# Reading a nanobody interface, mutant by mutant

The target is an SgcJ/EcaC family oxidoreductase from Alteromonadales, possibly one domain of a larger protein. The binder is a nanobody, numbered sequentially along its chain rather than by an antibody scheme.

Target sequence: MSQQEVQAKLERWASAFADLTTANICALYDDNASLWGTVSSRKRDSPELIKDYFSQIFTFEDRQVQINSSDIRIFGNVAICNGLYTLHWNKDGKTLTTSARFSIVYRKQNRGWLIVEHHSSAVPTEL

Starting nanobody: EVQLVESGGGLVQTGGSLRLSCTASGSITDFFEMGWYRQVPGTQYELVAGITYNGSTYYEDSVKGRFTISRDNAKNTLYLQMNSLKPEDTGMYYCAGILIETGLESWGQGTQVTVSS

The two are predicted to dock like this:
């Protein structure tokens, strides 16, 4: 079932966020993917730029992702996954928690779903 | 909330140099990425240079080799050294960064750079 496959890929991404190296999380992205990361204002639209983003993120210890909600819509070989996740990380001994909204677009090719677009933005505060 | 304040702008002749400074009210290490942006009034903001958390730098093609971004964590200051200035470098220069804790942007109020022929 395509929805179950896409949900599994989202969970794979969350588990890879906690890995010791960037290899597994970067492998989830298509070669033509783009990423707007939660803490970077720079579009990462190449494998090198996506790896650079995660290499900086992976200098933080105790990284974890809690998927708070997700909604998956299937459009043939493209899937759109929207939701909320909570990023946990450690900076200089202090645990930090960042709530973010995400949109991830997957494309299935050769029986595999890869991320082709990932947008993550912090939940806005009141003005 | 961390505030950013730019300084060092002014009027300079073509071929001249300026050094912009951006001082944070808190710790500059509270930012994941920081950068300098510029705008001619009525136009879009243009990223000029950025510095990542681990110290890697990035430059817009039109300024490569002429501008250098750097930071001094002990002084809570981000710098932009601008050499070989051209009239097209004229604009309002802003310091901006993304706070690690919130993922939200913080922007300074800007400093004017004017390059005359």
């Amino acid at each position: 079932m395509s929805q179950q496959e896409v949900q599994a890929k989202l969970e794979r991404w969350a588990s890879a966020f906690a890995d010791l190296t960037t290899a597994n999380i970067c492998a989830l992205y298509d070669d033509n993917a783009s990423l707007w990361g939660t803490v970077s204002s720079r579009k990462r639209d190449s494998p090198e730029l996506i790896k650079d983003y995660f290499s900086q993120i992976f200098t933080f210890e105790d990284r974890q992702v809690q998927i708070n909600s997700s909604d998956i819509r299937i459009f043939g070989n493209v899937a759109i996954c929207n939701g909320l996740y909570t990023l946990h990380w450690n900076k200089d001994g202090k645990t930090l928690t960042t709530s973010a909204r995400f949109s991830i677009v997957y494309r299935k090719q050769n029986r595999g779903w890869l991320i082709v677009e990932h947008h993550s933005s912090a939940v806005p505060t009141e003005l | 909330e961390v505030q950013l304040v730019e300084s060092g702008g002014g009027l300079v002749q073509t071929g001249g140099s300026l050094r912009l400074s951006c001082t944070a009210s808190g710790s500059i290490t509270d930012f994941f990425e920081m950068g300098w942006y510029r705008q001619v009034p009525g136009t879009q903001y243009e990223l000029v240079a950025g510095i990542t958390y681990n110290g890697s730098t990035y430059y817009e093609d039109s300024v490569k080799g002429r501008f250098t971004i750097s930071r001094d964590n002990a002084k809570n200051t981000l710098y932009l050294q601008m050499n070989s200035l051209k009239p097209e470098d004229t604009g309002m220069y802003y310091c901006a960064g993304i706070l690690i804790e919130t993922g939200l942007e913080s922007w300074g109020q800007g400093t004017q750079v004017t390059v005359s022929s």

The site on the target takes in a loop around Thr38 to Arg44, a helical stretch from Leu49 to Thr59, the adjoining Phe60, and strand residues including Trp89, Lys91, Lys94 and Leu96.

Every structure and outcome here is a computed prediction, with no laboratory measurement behind it. Each mutant is built on, and compared with, the best design so far, called the reference. Changes always refer to the nanobody.

## 1. What does E33Q/T52R/N54R do in CDR1 and CDR2?

Result: Predicted binding is much weaker, and no reliable pose emerges. In the reference, binder Glu33 hydrogen-bonds to target Ser40 and forms a salt bridge with Arg44, while binder Thr52 and Asn54 lie against target Gln56. Removing an acid and adding two arginines near an already basic loop may be unfavorable, though the effects cannot be separated.

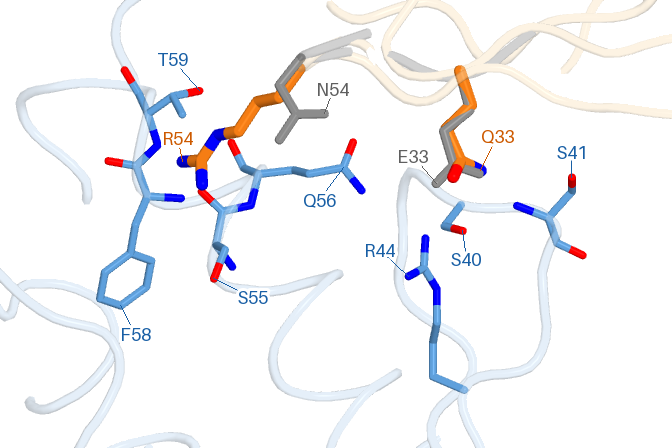
E33Q and N54R laid onto the reference pose near target Ser40, Arg44 and Gln56, with old side chains gray, new ones orange and target residues blue. These views use one predicted model apiece and draw its polar contacts as dashes; the text follows the consensus of the predictions, so the two can differ.

## 2. How does Y53R/Y58F/I98V fare in CDR2 and CDR3?

Result: Predicted binding is about the same, so the reference stays. Binder Arg53 keeps the tyrosine's backbone hydrogen bond to target Gln56 and its packing on Phe60, and adds a bond to Thr59. Binder Phe58 still rests on target Arg42, and binder Val98 on target Val39 and Ser41. Binder Glu33 gains a salt bridge to target Arg42 but sits near acidic Asp52 and stops packing on Ser40, so gains and losses may cancel.

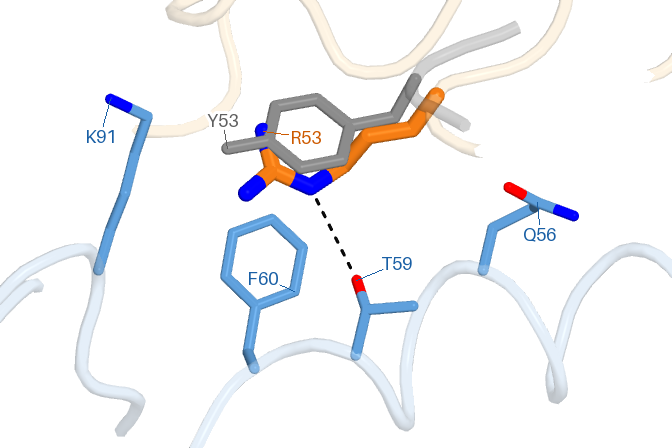
Y53R with target Gln56, Thr59, Phe60 and Lys91.

## 3. What about S56D/I98V, in the same two loops?

Result: This is a better predicted binder, and it becomes the reference. The smaller binder Val98 touches target Val39 and Ser40, where isoleucine touched Val39 and Ser41. Binder Ser56 had no consistent partner, and its replacement lies near target Asp52, a like charge. These contacts do not readily explain the gain.

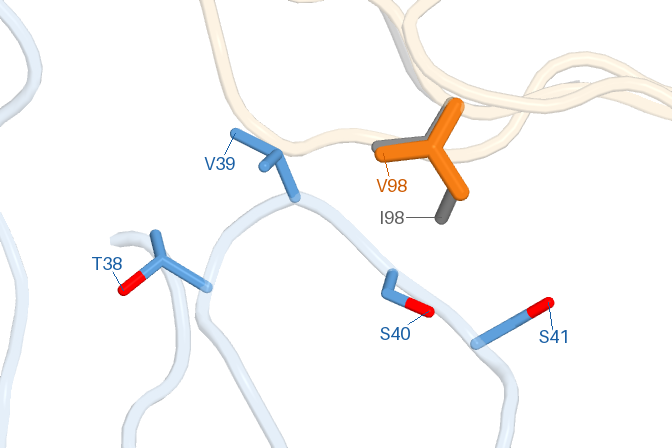
I98V with target Thr38, Val39, Ser40 and Ser41.

## 4. What follows from F32L/Y53M/I100W, across all three CDRs?

Result: The mutant is a far poorer predicted binder, with no dependable pose. In the reference, binder Phe32, Tyr53 and Ile100 all pack on target Phe60, and Phe32 also reaches Val39 and Ile57, among others. Reshaping all three at once may spoil the fit to this hydrophobic patch, particularly with a tryptophan to accommodate.

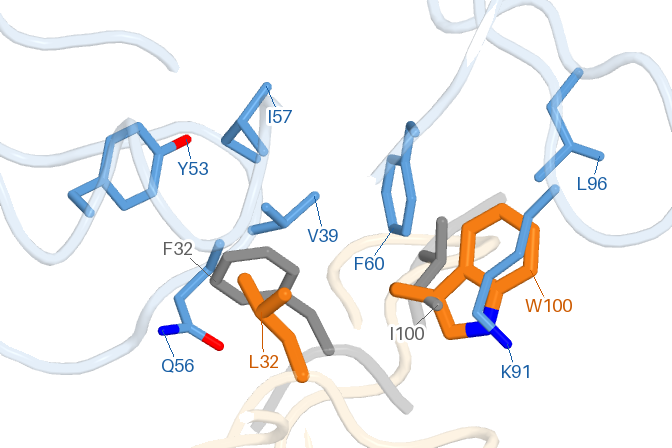
F32L and I100W with target Val39, Gln56, Ile57, Phe60 and Leu96.

## 5. How do the alanines of F32A/G103A fare?

Result: Predicted binding is stronger, and both changes carry forward. In CDR1, Ala32 retains only target Val39 from the phenylalanine's broad footprint. In CDR3, Ala103 packs on target Thr38 and Ala122, which glycine merely grazed. Binder Glu33 gains a hydrogen bond to target Gln56 as binder Thr52 loses one, and binder Glu101 loses its salt bridge to target Lys94.

The added methyl group may fill a gap, or removing the ring may let the loops settle. Either way, the well-connected Phe32 is dispensable in this combination.

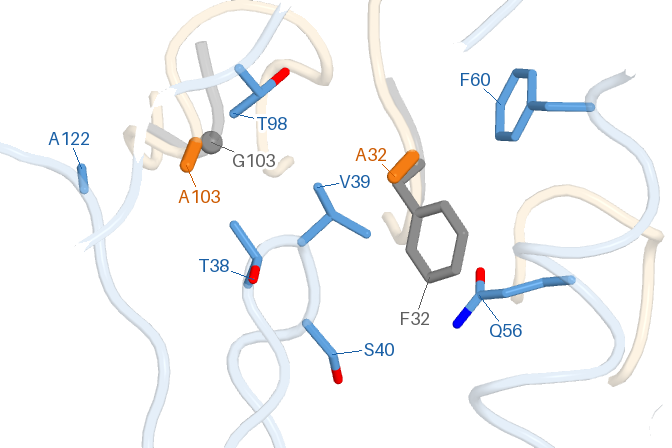
F32A and G103A with target Thr38, Val39, Phe60 and Ala122.

## 6. What does T52V/Y53G/T102I do in CDR2 and CDR3?

Result: Predicted binding is far weaker, and the pose is uncertain. In the reference, binder Thr52 packs on target Gln56, binder Tyr53 bonds to Gln56 through the backbone and covers Phe60, and binder Thr102 hardly reaches the target. Glycine removes that cover and makes the loop more flexible, a plausible cost, although the other changes may contribute.

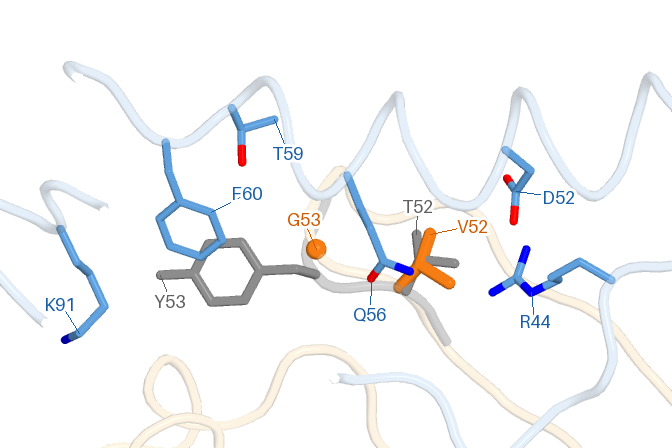
T52V and Y53G laid onto the reference pose near target Asp52, Gln56 and Phe60.

## 7. What happens with E33D/Y58E/E105R, one change per CDR?

Result: The mutant is a better predicted binder and takes over as the reference. Binder Asp33 keeps glutamate's links to target Ser40 and Arg44, lets go of Gln56, and adds hydrogen bonds to the backbone of Ser41 and Arg42. Binder Glu58 packs on target Arg42, as tyrosine did, and adds a salt bridge. Binder Arg105 only brushes target Ser41, losing glutamate's hydrogen bond.

The pose also shifts. Binder Thr29 and Phe31 gain backbone hydrogen bonds to target Gln56, and binder Asp56 now pairs with target Arg42. Acids gathered around this basic loop plausibly drive the gain, but no single change can take the credit.

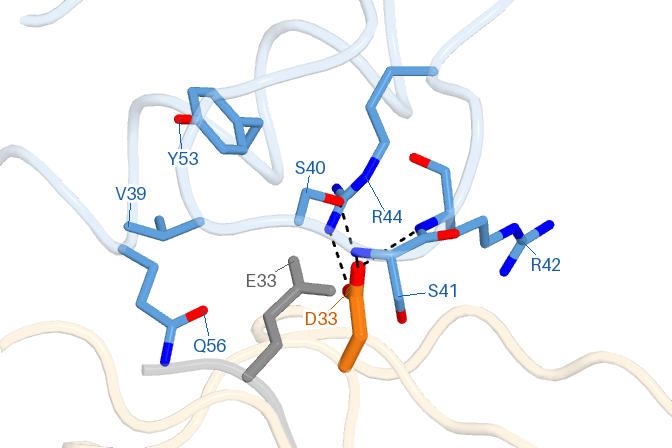
E33D with target Ser40, Ser41, Arg42 and Arg44.

## 8. Where does F31Q/D33G/D56E lead in CDR1 and CDR2?

Result: Predicted binding is much weaker, with no trustworthy pose. Glycine removes the carboxylate that ties binder Asp33 to the target's Ser40 to Arg44 stretch, probably the main loss. Binder Phe31 bonded to target Gln56 through the backbone, which glutamine could also do, and D56E keeps the charge facing target Arg42 while extending its reach.

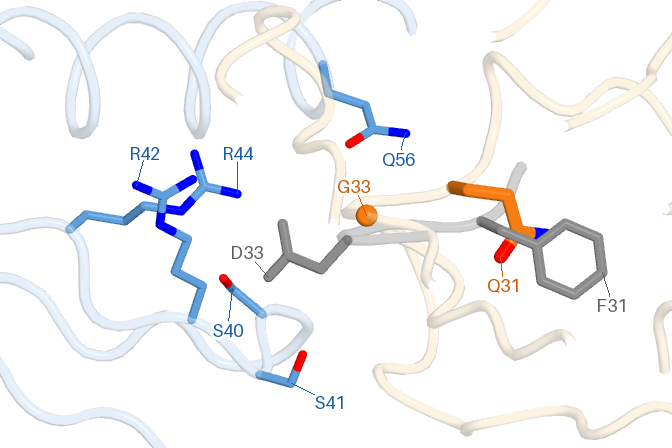
D33G and F31Q laid onto the reference pose near target Ser40, Arg42, Arg44 and Gln56.

## 9. What does D33E/T52I do in those same loops?

Result: It makes a far poorer predicted binder. Binder Glu33 keeps aspartate's contacts and even adds some. Binder Ile52 packs on target Arg42, Arg44 and Asp52, but cannot make threonine's hydrogen bond to Asp52. Meanwhile, binder Asp56 loses its salt bridge to target Arg42, and binder Glu58 stops packing there. The larger side chains may be displacing their neighbors.

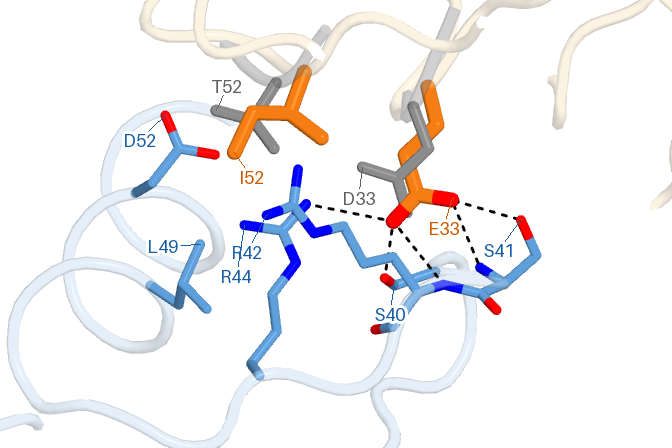
D33E and T52I with target Ser40, Arg42, Arg44 and Asp52.

## 10. How does Y53F/N54R play out within CDR2?

Result: Predicted binding is essentially unchanged, and the reference stands. Binder Phe53 packs on target Ser55 and Gln56 as tyrosine did, and adds Thr59. Binder Arg54 packs on target Asp52 as asparagine did, but also meets Lys51, a like charge. Both positions keep their backbone hydrogen bonds to target Asp52, which may explain the tolerance.

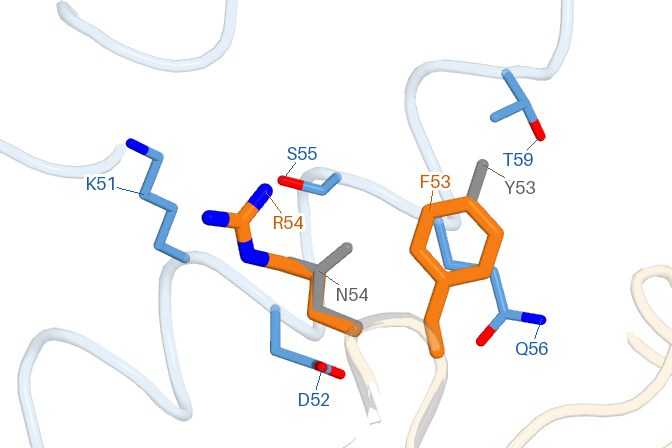
Y53F and N54R with target Lys51, Asp52, Ser55, Gln56 and Thr59.

## 11. What if the changes are paired as D33E/Y53F?

Result: Predicted binding is much weaker. Binder Phe53 makes the same contacts as in mutant 10, so suspicion falls on Glu33, which is shared with mutant 9. It still pairs with target Arg44, but here loses the hydrogen bond to the Arg42 backbone. Mutant 9 kept that bond, so the common problem is more likely length. Glutamate served in earlier references, but the shifted pose seems to suit the shorter acid.

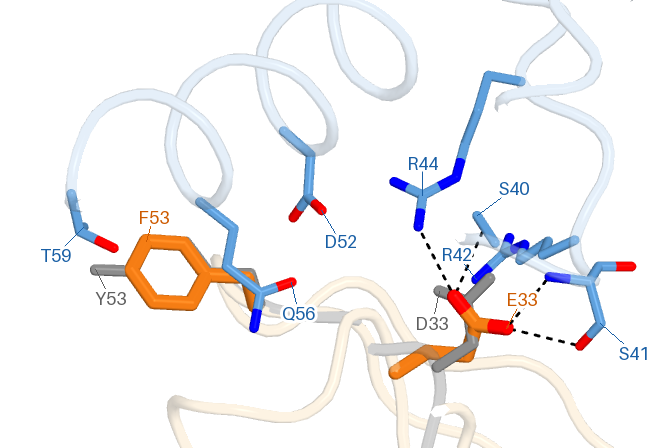
D33E and Y53F with target Ser40, Arg42, Arg44, Asp52 and Gln56.

## 12. How does D33G/D56F/E58V fare in CDR1 and CDR2?

Result: This is a much poorer predicted binder, for which no convincing pose is found. In the reference, binder Asp33 forms a salt bridge with target Arg44, and binder Asp56 and Glu58 with target Arg42. All three charges vanish together, and hydrophobic side chains are unlikely substitutes beside two arginines.

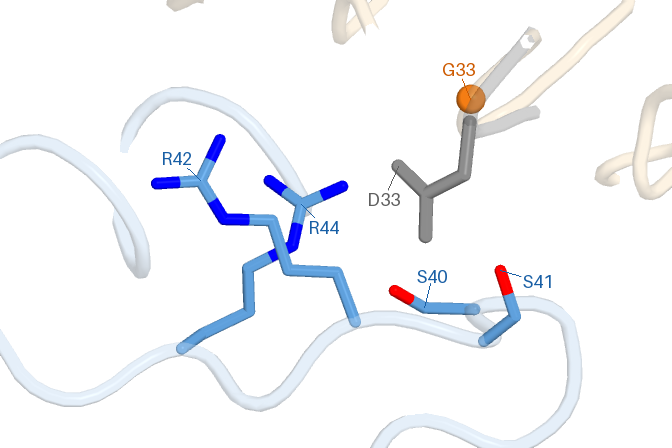
D33G laid onto the reference pose near target Ser40, Ser41, Arg42 and Arg44.

## 13. What is the effect of T29L/Y53N on those two loops?

Result: Predicted binding is weaker. Binder Leu29 keeps threonine's backbone hydrogen bond to target Gln56. Binder Asn53 bonds to Gln56 too, but gives up tyrosine's packing on target Ser55 and its backbone bond to Asp52. Despite a few new contacts, binder Phe31, Asp33 and Thr52 each lose a hydrogen bond. The ring may help seat CDR2 against the helix.

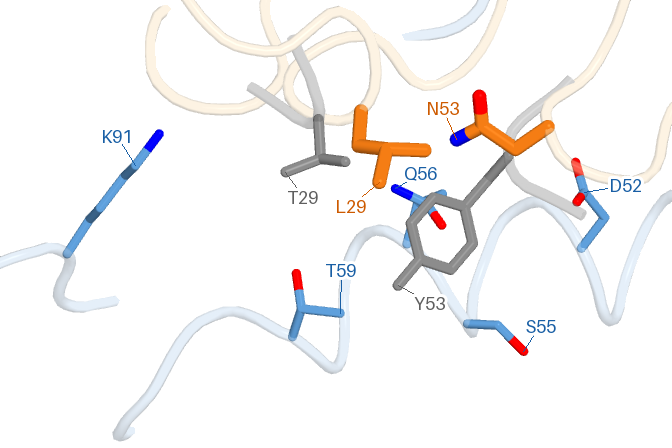
Y53N and T29L with target Asp52, Ser55, Gln56 and Thr59.

## 14. What comes of D33Y/R105S in CDR1 and CDR3?

Result: The mutant is a far poorer predicted binder and lacks a reliable pose. Binder Arg105 only skimmed target Ser41, so the tyrosine is the likelier cause. It puts a bulky, neutral ring where binder Asp33 fitted a small charge against target Ser40 and Arg44.

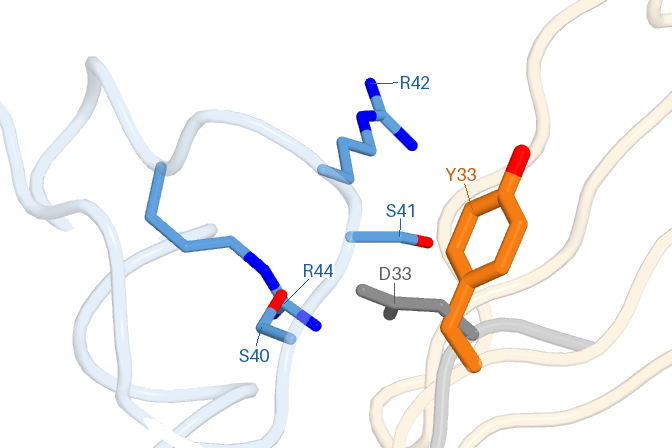
D33Y laid onto the reference pose near target Ser40, Ser41, Arg42 and Arg44.

## 15. What does T29S/I100L/E101V do in CDR1 and CDR3?

Result: Predicted binding is far weaker. Binder Ser29 preserves the backbone hydrogen bond to target Gln56. Binder Leu100 still packs on target Val39, Gln56 and Phe60, but misses Trp89, which isoleucine reached. Binder Val101 keeps target Leu96 and adds Phe60, yet forfeits glutamate's salt bridge to Lys94. Both losses may matter, though mutant 5 improved while losing that bridge.

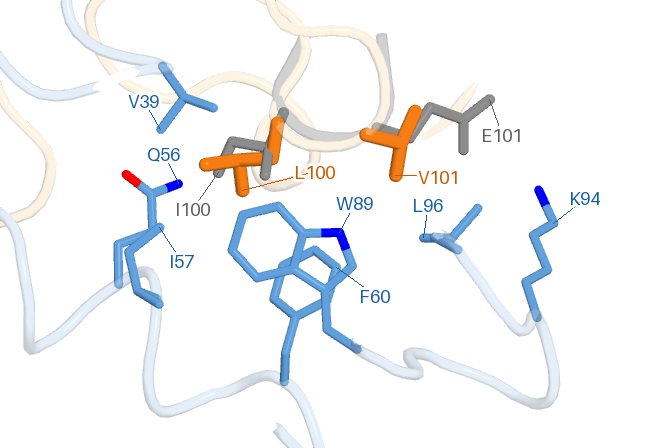
I100L and E101V with target Val39, Phe60, Trp89, Lys94 and Leu96.

## What this target wants from a binder

The best design is mutant 7, which carries F32A/E33D/S56D/Y58E/I98V/G103A/E105R. It has a confidently modelled interface and is a far better predicted binder than the starting nanobody.

Final nanobody: EVQLVESGGGLVQTGGSLRLSCTASGSITDFADMGWYRQVPGTQYELVAGITYNGDTEYEDSVKGRFTISRDNAKNTLYLQMNSLKPEDTGMYYCAGVLIETALRSWGQGTQVTVSS

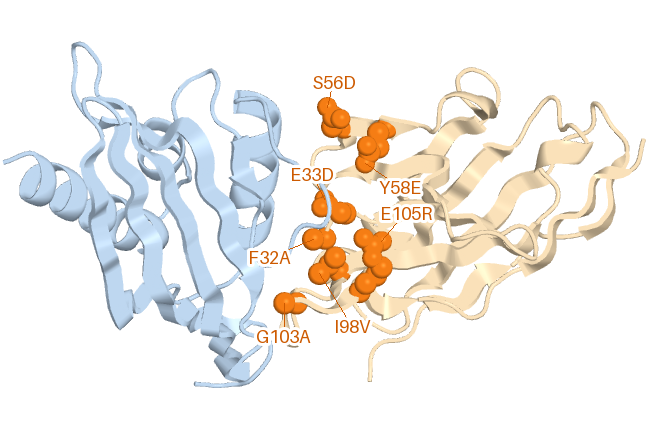
The final complex, with the target pale blue, the binder pale orange and side chains that differ from the start as orange spheres.

The predictions favor acids around the target's basic loop. Binder position 33 suits a short aspartate, which engages target Ser40, Arg44 and the backbone between them, while binder Asp56 and Glu58 pair with target Arg42.

Along the helix, they favor binder Thr52 bonding to target Asp52 and an aromatic ring at binder position 53. Backbone hydrogen bonds link binder positions 29 and 31 to target Gln56, and positions 53 and 54 to target Asp52.

Near the hydrophobic patch, the favored design has small residues at binder positions 32, 98 and 103, with Ile100 against target Val39, Phe60 and Trp89. Binder Asp30 and Glu101 meet target Lys91 and Lys94 at the edge.

Because changes come in groups, these preferences are inferences. In the final pose, the predictions argue most consistently against lengthening or neutralizing binder Asp33. They also disfavor combinations that strip away the CDR2 acids, make position 52 hydrophobic, put glycine or asparagine at 53, or reshape Ile100.